# Tuning a nanobody against a bacterial DNA helicase

The target, a bacterial DNA helicase or possibly one domain of it: MSHYLISIEPEFLPQYDELPKDIKKKFKKQITLLKENPKHPSLKIHRLEGSDYWEFYVDDFYRCVFKQEGTIYKLYFVGTHKIIDRFR

The starting nanobody: QVQLVESGGGLVQAGGSLRLSCAASGITSDNYVNGWYRQAPGKERELVAGISRDESARYYADSVKGRFTISRDNAKNTVYLQMNSLKPEDTAVYYCAALVLDSGIEVYWGQGTQVTVSS

Structure prediction before any mutation:
Amino acid sequence: MSHYLISIEPEFLPQYDELPKDIKKKFKKQITLLKENPKHPSLKIHRLEGSDYWEFYVDDFYRCVFKQEGTIYKLYFVGTHKIIDRFR
Amino acid sequence: QVQLVESGGGLVQAGGSLRLSCAASGITSDNYVNGWYRQAPGKERELVAGISRDESARYYADSVKGRFTISRDNAKNTVYLQMNSLKPEDTAVYYCAALVLDSGIEVYWGQGTQVTVSS
């Protein structure tokens, strides 16, 4: 099984802090899946239309925006899909 | 086991300076971000500053920009918060934190160090 590295920046801290408790739980699970099995169906990884950014699902309403650089997933933003639209 | 130990708090007059230290041990991942948080009595804990492991990126809350500086010494696994031009509203317990990407995301907290700024 391939393991991917995940990179975050300090700007991510306030975004994570603002997530509801239940969403933090789901995000933690999705991060584990991303590292161990990025093809897991619950992640629903896809490219954001018109950009070099990708997203994975935290749940039906929350998304995380990232770029893949080799075996590194660099996370840029986590929040509702309306806020994520700024990356298009 | 991850441990974070803060030091350097105390009583200081308005306009003064303090330097907080956070010694970290037990972090085995290369993927983590450090932050300083503070909590005044009756208030929610708030993020004050953050720093990447390689020191290439820093974050500051608007209320402290230009007055506080976060830094780290990777050889000592220690994170610092230089606090200048202190105001009574900076009075709080300051907590060191690490957001670690090990088998998911874990957040570790220190015990806190009190900063009191008198007018």

The site combines the target's strand residues I6 and I8, loop residue E9, and helical surfaces spanning P10 to D17 and F27 to K35. Numbering runs sequentially along each chain, not by an antibody scheme.

Every structure and binding effect here comes from computation, not experiment. Each round mutates the working design, the best nanobody so far, and is judged against it.

## 1. What do V33P and L101E do?

The binder's V33, in CDR1, rests against target I8, P10 and L13. L101, in CDR3, meets target I6 and I8.

Prediction: Affinity falls sharply, and the complex cannot be modelled reliably. Proline may distort the backbone, while glutamate brings charge to a greasy surface.

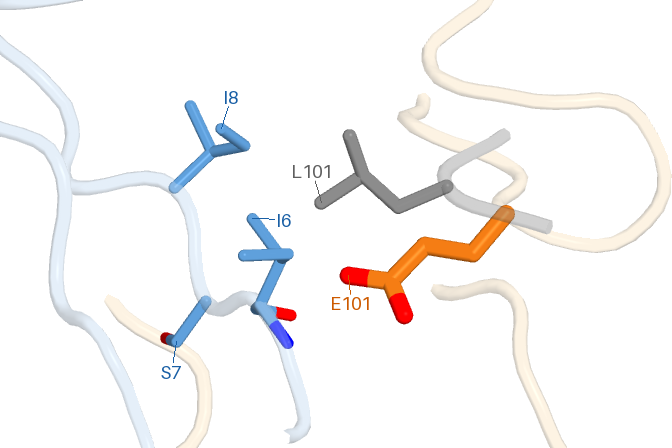
L101E beside target I6, S7 and I8, with the old side chain gray, the new one orange and the target blue. Each close-up shows one of several predicted models, with close polar atoms joined by dashes; the description keeps to bonds found in a majority of the models.

## 2. How do G50I and G104A fare?

G50, in CDR2, only grazes target P10 and L13. G104, in CDR3, brushes target K28, I31 and T32.

Prediction: Affinity is lower, with no dependable binding geometry. Isoleucine may need more room than position 50 offers, though alanine's share is unknown.

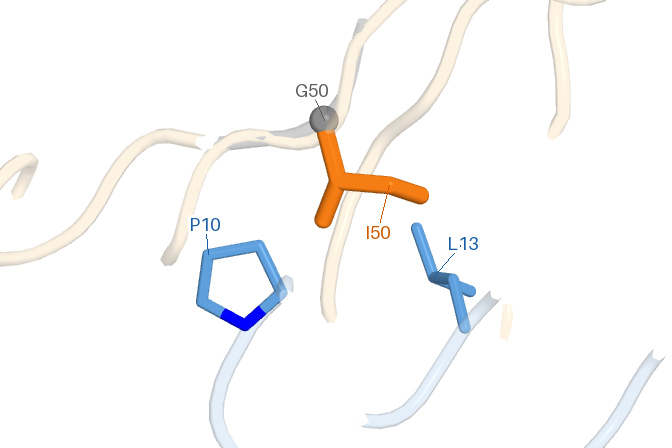
G50I near target P10 and L13, overlaid on the earlier design's pose.

## 3. What follows from N31I and V33A?

N31, in CDR1, hydrogen-bonds to the backbone of target I6. V33 covers target I8, P10 and L13.

Prediction: Affinity drops steeply, and the nanobody's placement is uncertain. Isoleucine cannot make that side-chain hydrogen bond and alanine covers less surface, so either could contribute.

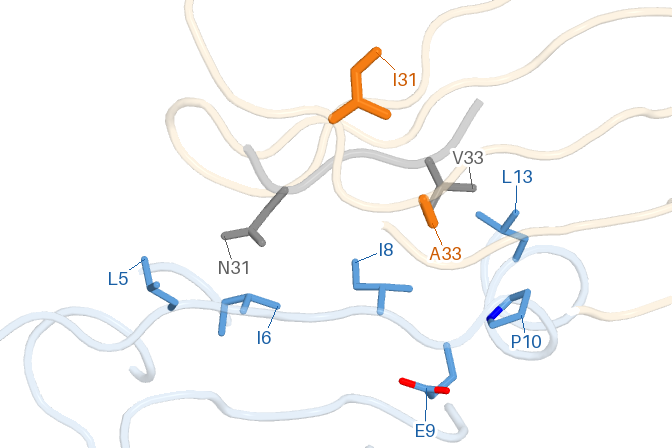
V33A and N31I with target L5, I6, I8, E9, P10 and L13.

## 4. What about L101K and S103N?

L101 lies against target I6 and I8, while S103 forms a backbone hydrogen bond with target T32.

Prediction: Affinity is much lower, and no trustworthy pose emerges. Both charges have now fared badly at 101, suggesting a hydrophobic preference, although each came with another mutation.

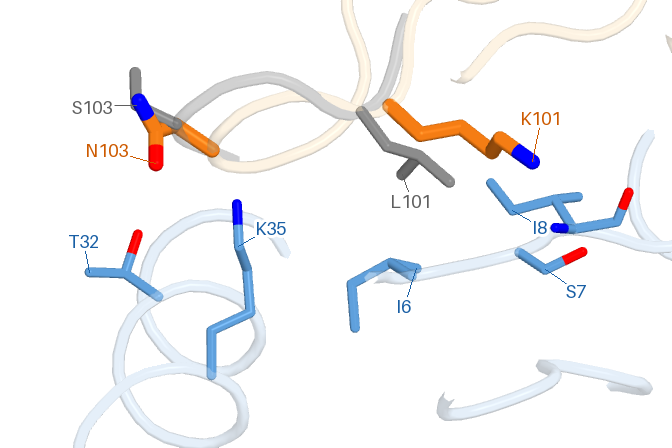
L101K and S103N with target I6, S7, I8, T32 and K35.

## 5. Where do L101I and G104D lead?

L101 touches target I6 and I8. G104 sits at the fringe of target K28, I31 and T32.

Prediction: Affinity rises, and both mutations enter the working design. I101 keeps contact with target I8, and D104 leans on target K28 and forms a salt bridge. Binder I105 gains a backbone hydrogen bond to K28, while S103 loses its bond to target T32. The new charge pair plausibly helps, with isoleucine preserving the greasy character of 101.

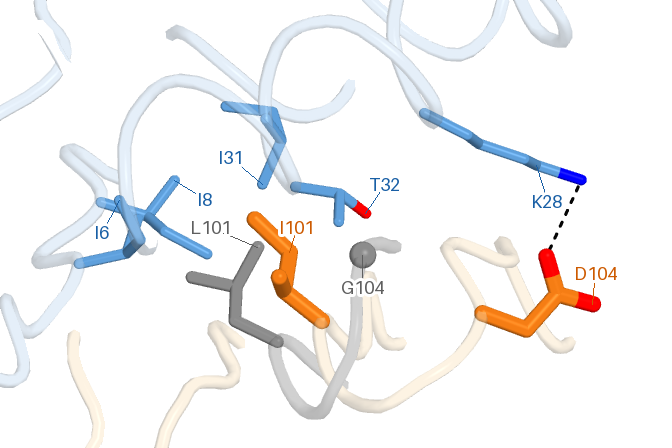
L101I and G104D with target I6, I8, K28, I31 and T32.

## 6. What happens with N31I and I105Q?

N31 now only skims target I6 and I8. I105, in CDR3, nestles among target Y16, F27, K28 and I31, with backbone hydrogen bonds to Y16 and K28.

Prediction: Affinity falls. The binder's I31 reaches target I6, I8 and K35, but Q105 finds no lasting contact, and D104 loses its salt bridge. Polar glutamine probably suits the hydrophobic patch poorly.

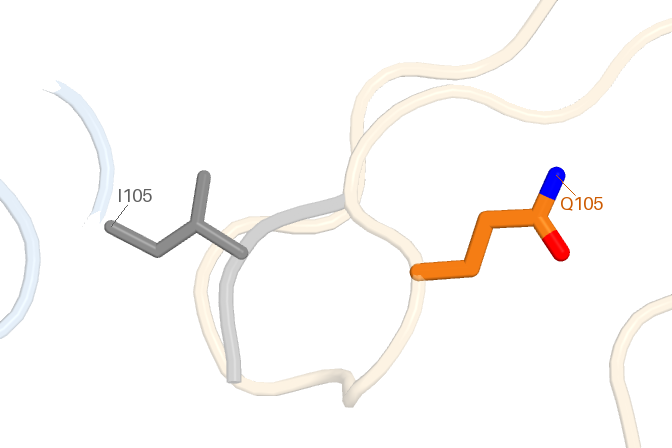
I105Q, with the old binder overlaid on the new pose and no target residue near enough to draw.

## 7. How do G50L and V107T play out?

G50 is just within reach of target P10. V107, in CDR3, contacts target L13 and Y16.

Prediction: Affinity falls a long way, leaving the pose unresolved. Bulk at 50 is again a suspect, as is threonine's hydroxyl replacing a methyl beside nonpolar surface.

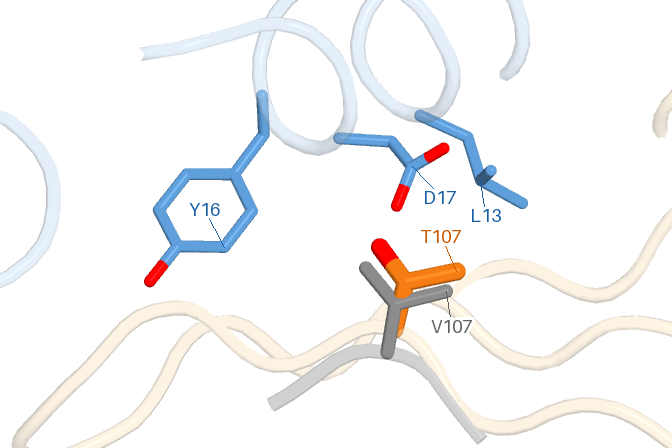
V107T near target L13, Y16 and D17, overlaid on the earlier design's pose.

## 8. What comes of V33A and I105Q?

V33 sits on target I8 and P10, and I105 on target Y16, F27, K28 and I31.

Prediction: Affinity is far lower, without a credible docked structure. Weakening hydrophobic contact in CDR1 and CDR3 together may leave too little to hold the nanobody.

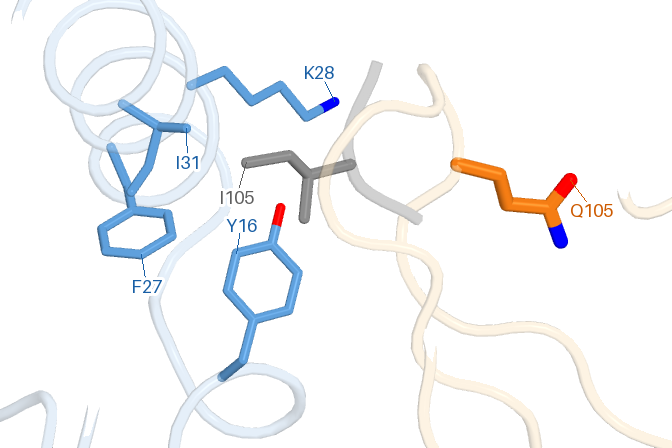
I105Q near target Y16, F27, K28 and I31, overlaid on the earlier design's pose.

## 9. What do N31I and V33A do in this background?

The pair from round 3 returns, with N31 lightly touching target I6 and I8, and V33 against target I8 and P10.

Prediction: Affinity again falls sharply. A33 touches target I8 and L13 but not P10, and the binder's I31 has no stable partner. Binder Y37 also loses contact with target L13. Shrinking 33 may shift how the nanobody sits.

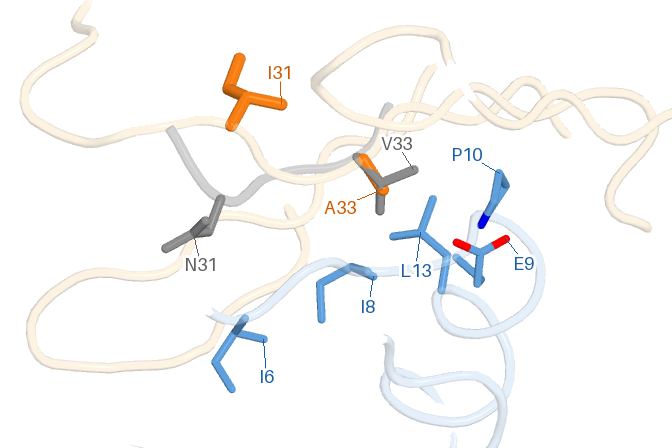
V33A and N31I with target I6, I8, E9, P10 and L13.

## 10. How do Y59V and I105Y compare?

Y59, in CDR2, lies against target E11. I105 occupies the patch formed by target Y16, F27, K28 and I31.

Prediction: Affinity is lower. V59 touches target P10 and E11. Y105 keeps target Y16, F27 and K28 but misses I31, and the salt bridge from D104 disappears. A broad ring may fit here less well than a compact branched chain.

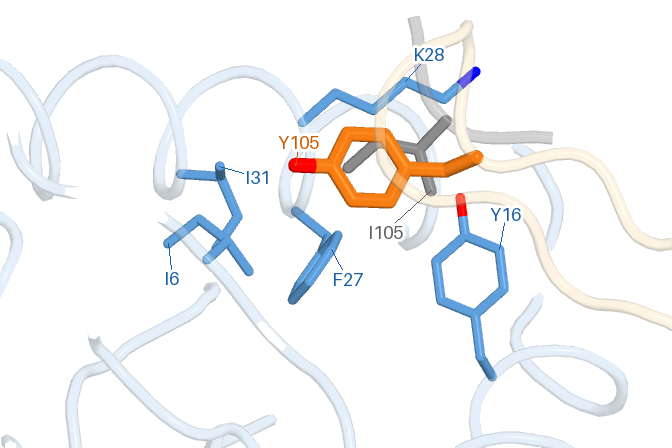
I105Y with target I6, Y16, F27, K28 and I31.

## 11. What is the effect of Y32S and S52E?

Y32, in CDR1, makes glancing contact with target I8, as S52, in CDR2, does with target I8 and P10.

Prediction: Affinity declines steeply, and no pose is convincing. Such faint contacts explain little. Y32 might support its own loop, or glutamate might repel the target's nearby E9.

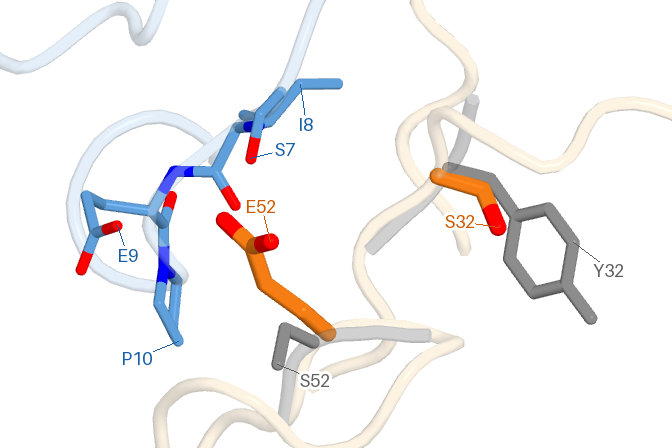
S52E and Y32S near target S7, I8, E9 and P10, overlaid on the earlier design's pose.

## 12. Where do A97H and L99Y take the design?

In CDR3, A97 grazes target L13, while L99 is surrounded by target I8, F12, L13 and Y16.

Prediction: Affinity is much lower, and the arrangement of the chains is in doubt. Adding rings may overcrowd the center of the interface.

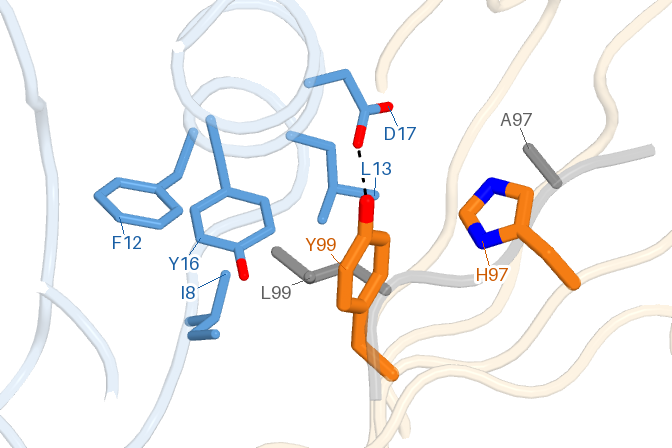
L99Y and A97H with target I8, F12, L13, Y16 and D17.

## 13. What about I51Y and D104Y?

I51, in CDR2, has only marginal contact with target P10. D104 pairs with target K28.

Prediction: Affinity falls heavily. Y51 remains marginal, Y104 holds no consistent contact, and binder L99 loses target F12. Removing the salt bridge likely matters, though tyrosine at 51 could also disturb the nanobody's fold.

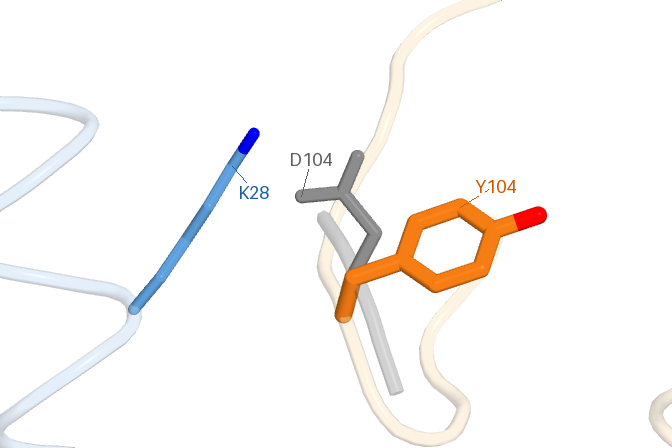
D104Y beside target K28.

## 14. How do Y59L and L99S fare?

Y59 touches target E11, and L99 fills the space among target I8, F12, L13 and Y16.

Prediction: Affinity is far lower, with no reliable model of the complex. Small, polar serine probably leaves that space unfilled. Together with round 12, this suggests that 99 is selective about size and chemistry.

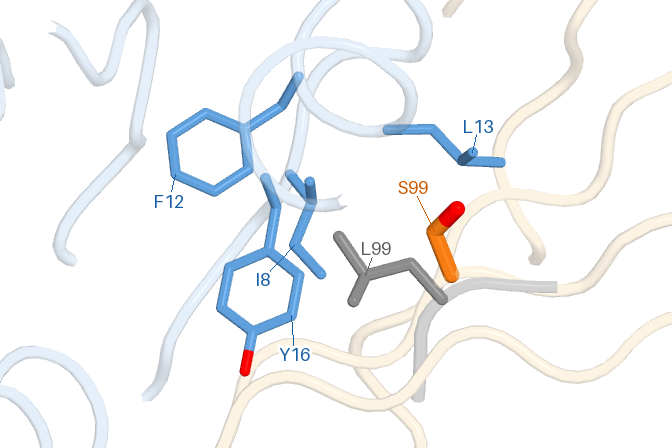
L99S near target I8, F12, L13 and Y16, overlaid on the earlier design's pose.

## 15. What follows from Y32F and I105K?

Y32 skims target I8, while I105 sits against target Y16, F27, K28 and I31.

Prediction: Affinity drops sharply. F32 stays peripheral, and K105 merely brushes target K28. Binder I101 picks up target F27 and I31, and D102 pairs with target K35, but E106 loses its salt bridge to K28. Lysine seems ill suited to a greasy patch bordered by another lysine.

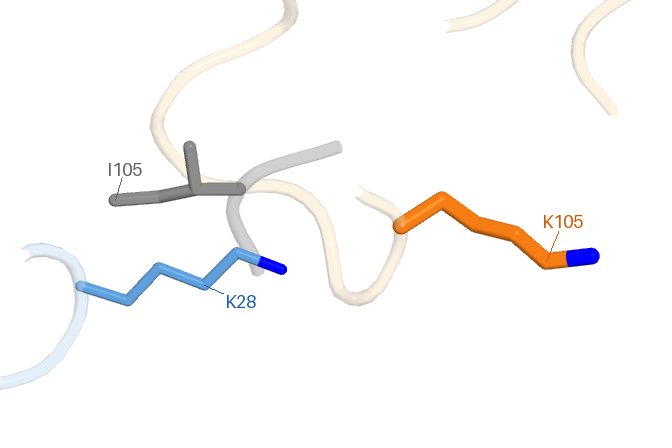
I105K near target K28, with the old binder overlaid on the new pose.

## 16. What happens with A57S and Y59R?

In CDR2, A57 rests on target P10 and Y59 on target E11.

Prediction: Affinity is higher, and the working design takes both mutations. S57 keeps target P10 and adds a hydrogen bond to E9. R59 lies along target P10 and E11, forming a salt bridge with the latter. A hydroxyl and a positive charge both appear to complement this acidic edge, though their contributions cannot be separated.

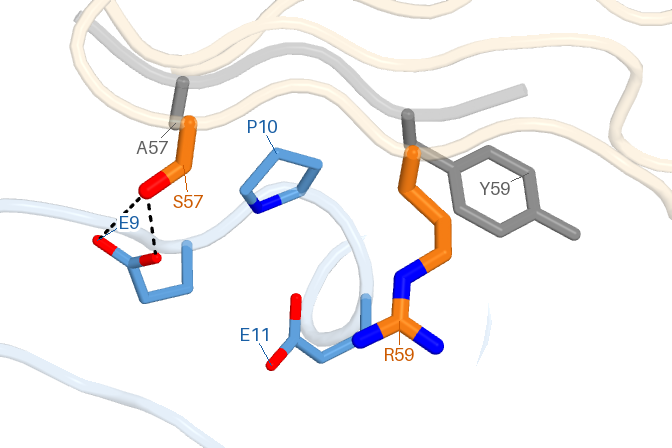
Y59R and A57S with target E9, P10 and E11.

## 17. What do V33A and I105S do?

V33 contacts target I8 and P10. I105 contacts target Y16, F27, K28 and I31.

Prediction: Affinity falls steeply. A33 retains only target I8. S105 touches target K28 and makes a backbone hydrogen bond to Y16, leaving F27 and I31 to binder I101. D104 loses its salt bridge. The smaller side chains probably bury too little hydrophobic surface.

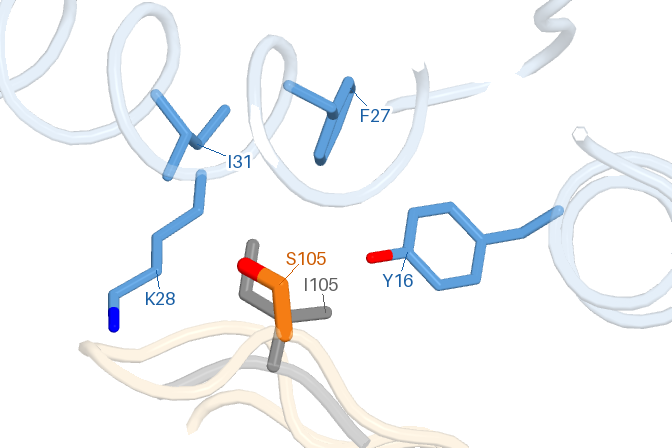
I105S with target Y16, F27, K28 and I31.

## 18. How do N31I and V107I play out?

In the current model, N31 touches target I6 and hydrogen-bonds to its backbone. V107 meets target L13, Y16 and D17.

Prediction: Affinity rises, and both mutations are kept. The binder's I31 trades the hydrogen bond for contact with target I6 and I8. I107 keeps the same partners, perhaps filling the space more fully. N31I's earlier losses may therefore reflect its companions, V33A and I105Q, although its own benefit is never isolated.

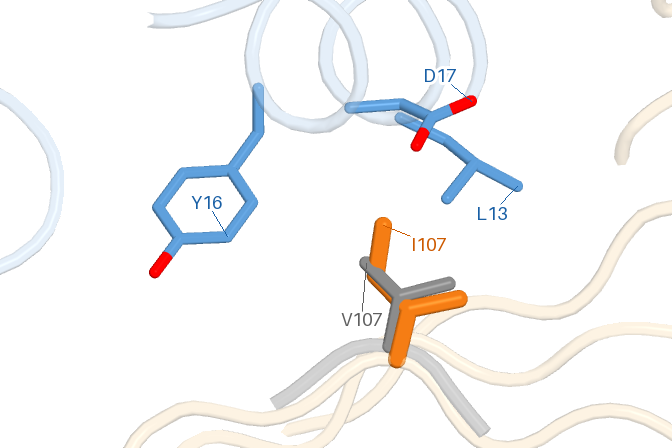
V107I with target L13, Y16 and D17.

## The final design and what the target wants

The best design overall comes from round 18: QVQLVESGGGLVQAGGSLRLSCAASGITSDIYVNGWYRQAPGKERELVAGISRDESSRRYADSVKGRFTISRDNAKNTVYLQMNSLKPEDTAVYYCAALVIDSDIEIYWGQGTQVTVSS

It carries N31I, A57S, Y59R, L101I, G104D and V107I. Its predicted affinity is far higher than the starting nanobody's, and its interface is modelled with confidence.

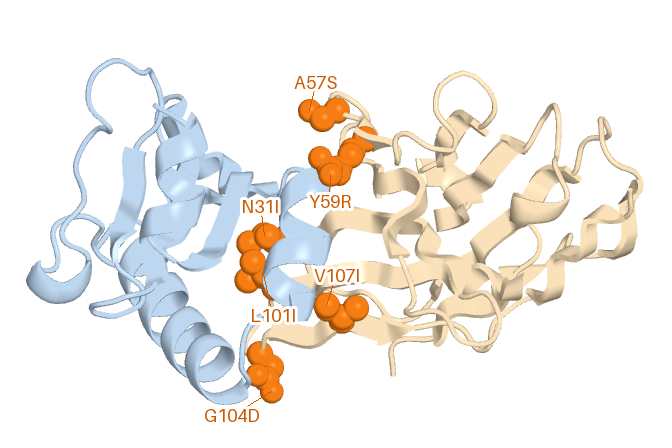
The final complex, with the target pale blue, the binder pale orange and side chains that differ from the start as orange spheres.

The predictions favor a center of branched, nonpolar side chains. The binder's I31, V33 and I101 gather around target I8. L99 fits among target I8, F12, L13 and Y16, I105 covers target Y16, F27, K28 and I31, and I107 meets target L13, Y16 and D17.

At the rim, they favor complementary polar groups: aspartate at 104 for target K28, serine at 57 for target E9, and arginine at 59 beside target P10 and E11, although its salt bridge is absent from the final model. The framework contributes too, with Y37 on target L13, L47 on target P14 and R45 paired with target D17.

Mutations always came in pairs, so the warnings are inferences. The predictions argue against alanine or proline at 33, bulk at 50, serine or tyrosine at 99, charge at 101, losing the acid at 104, and polar, charged or aromatic replacements for I105.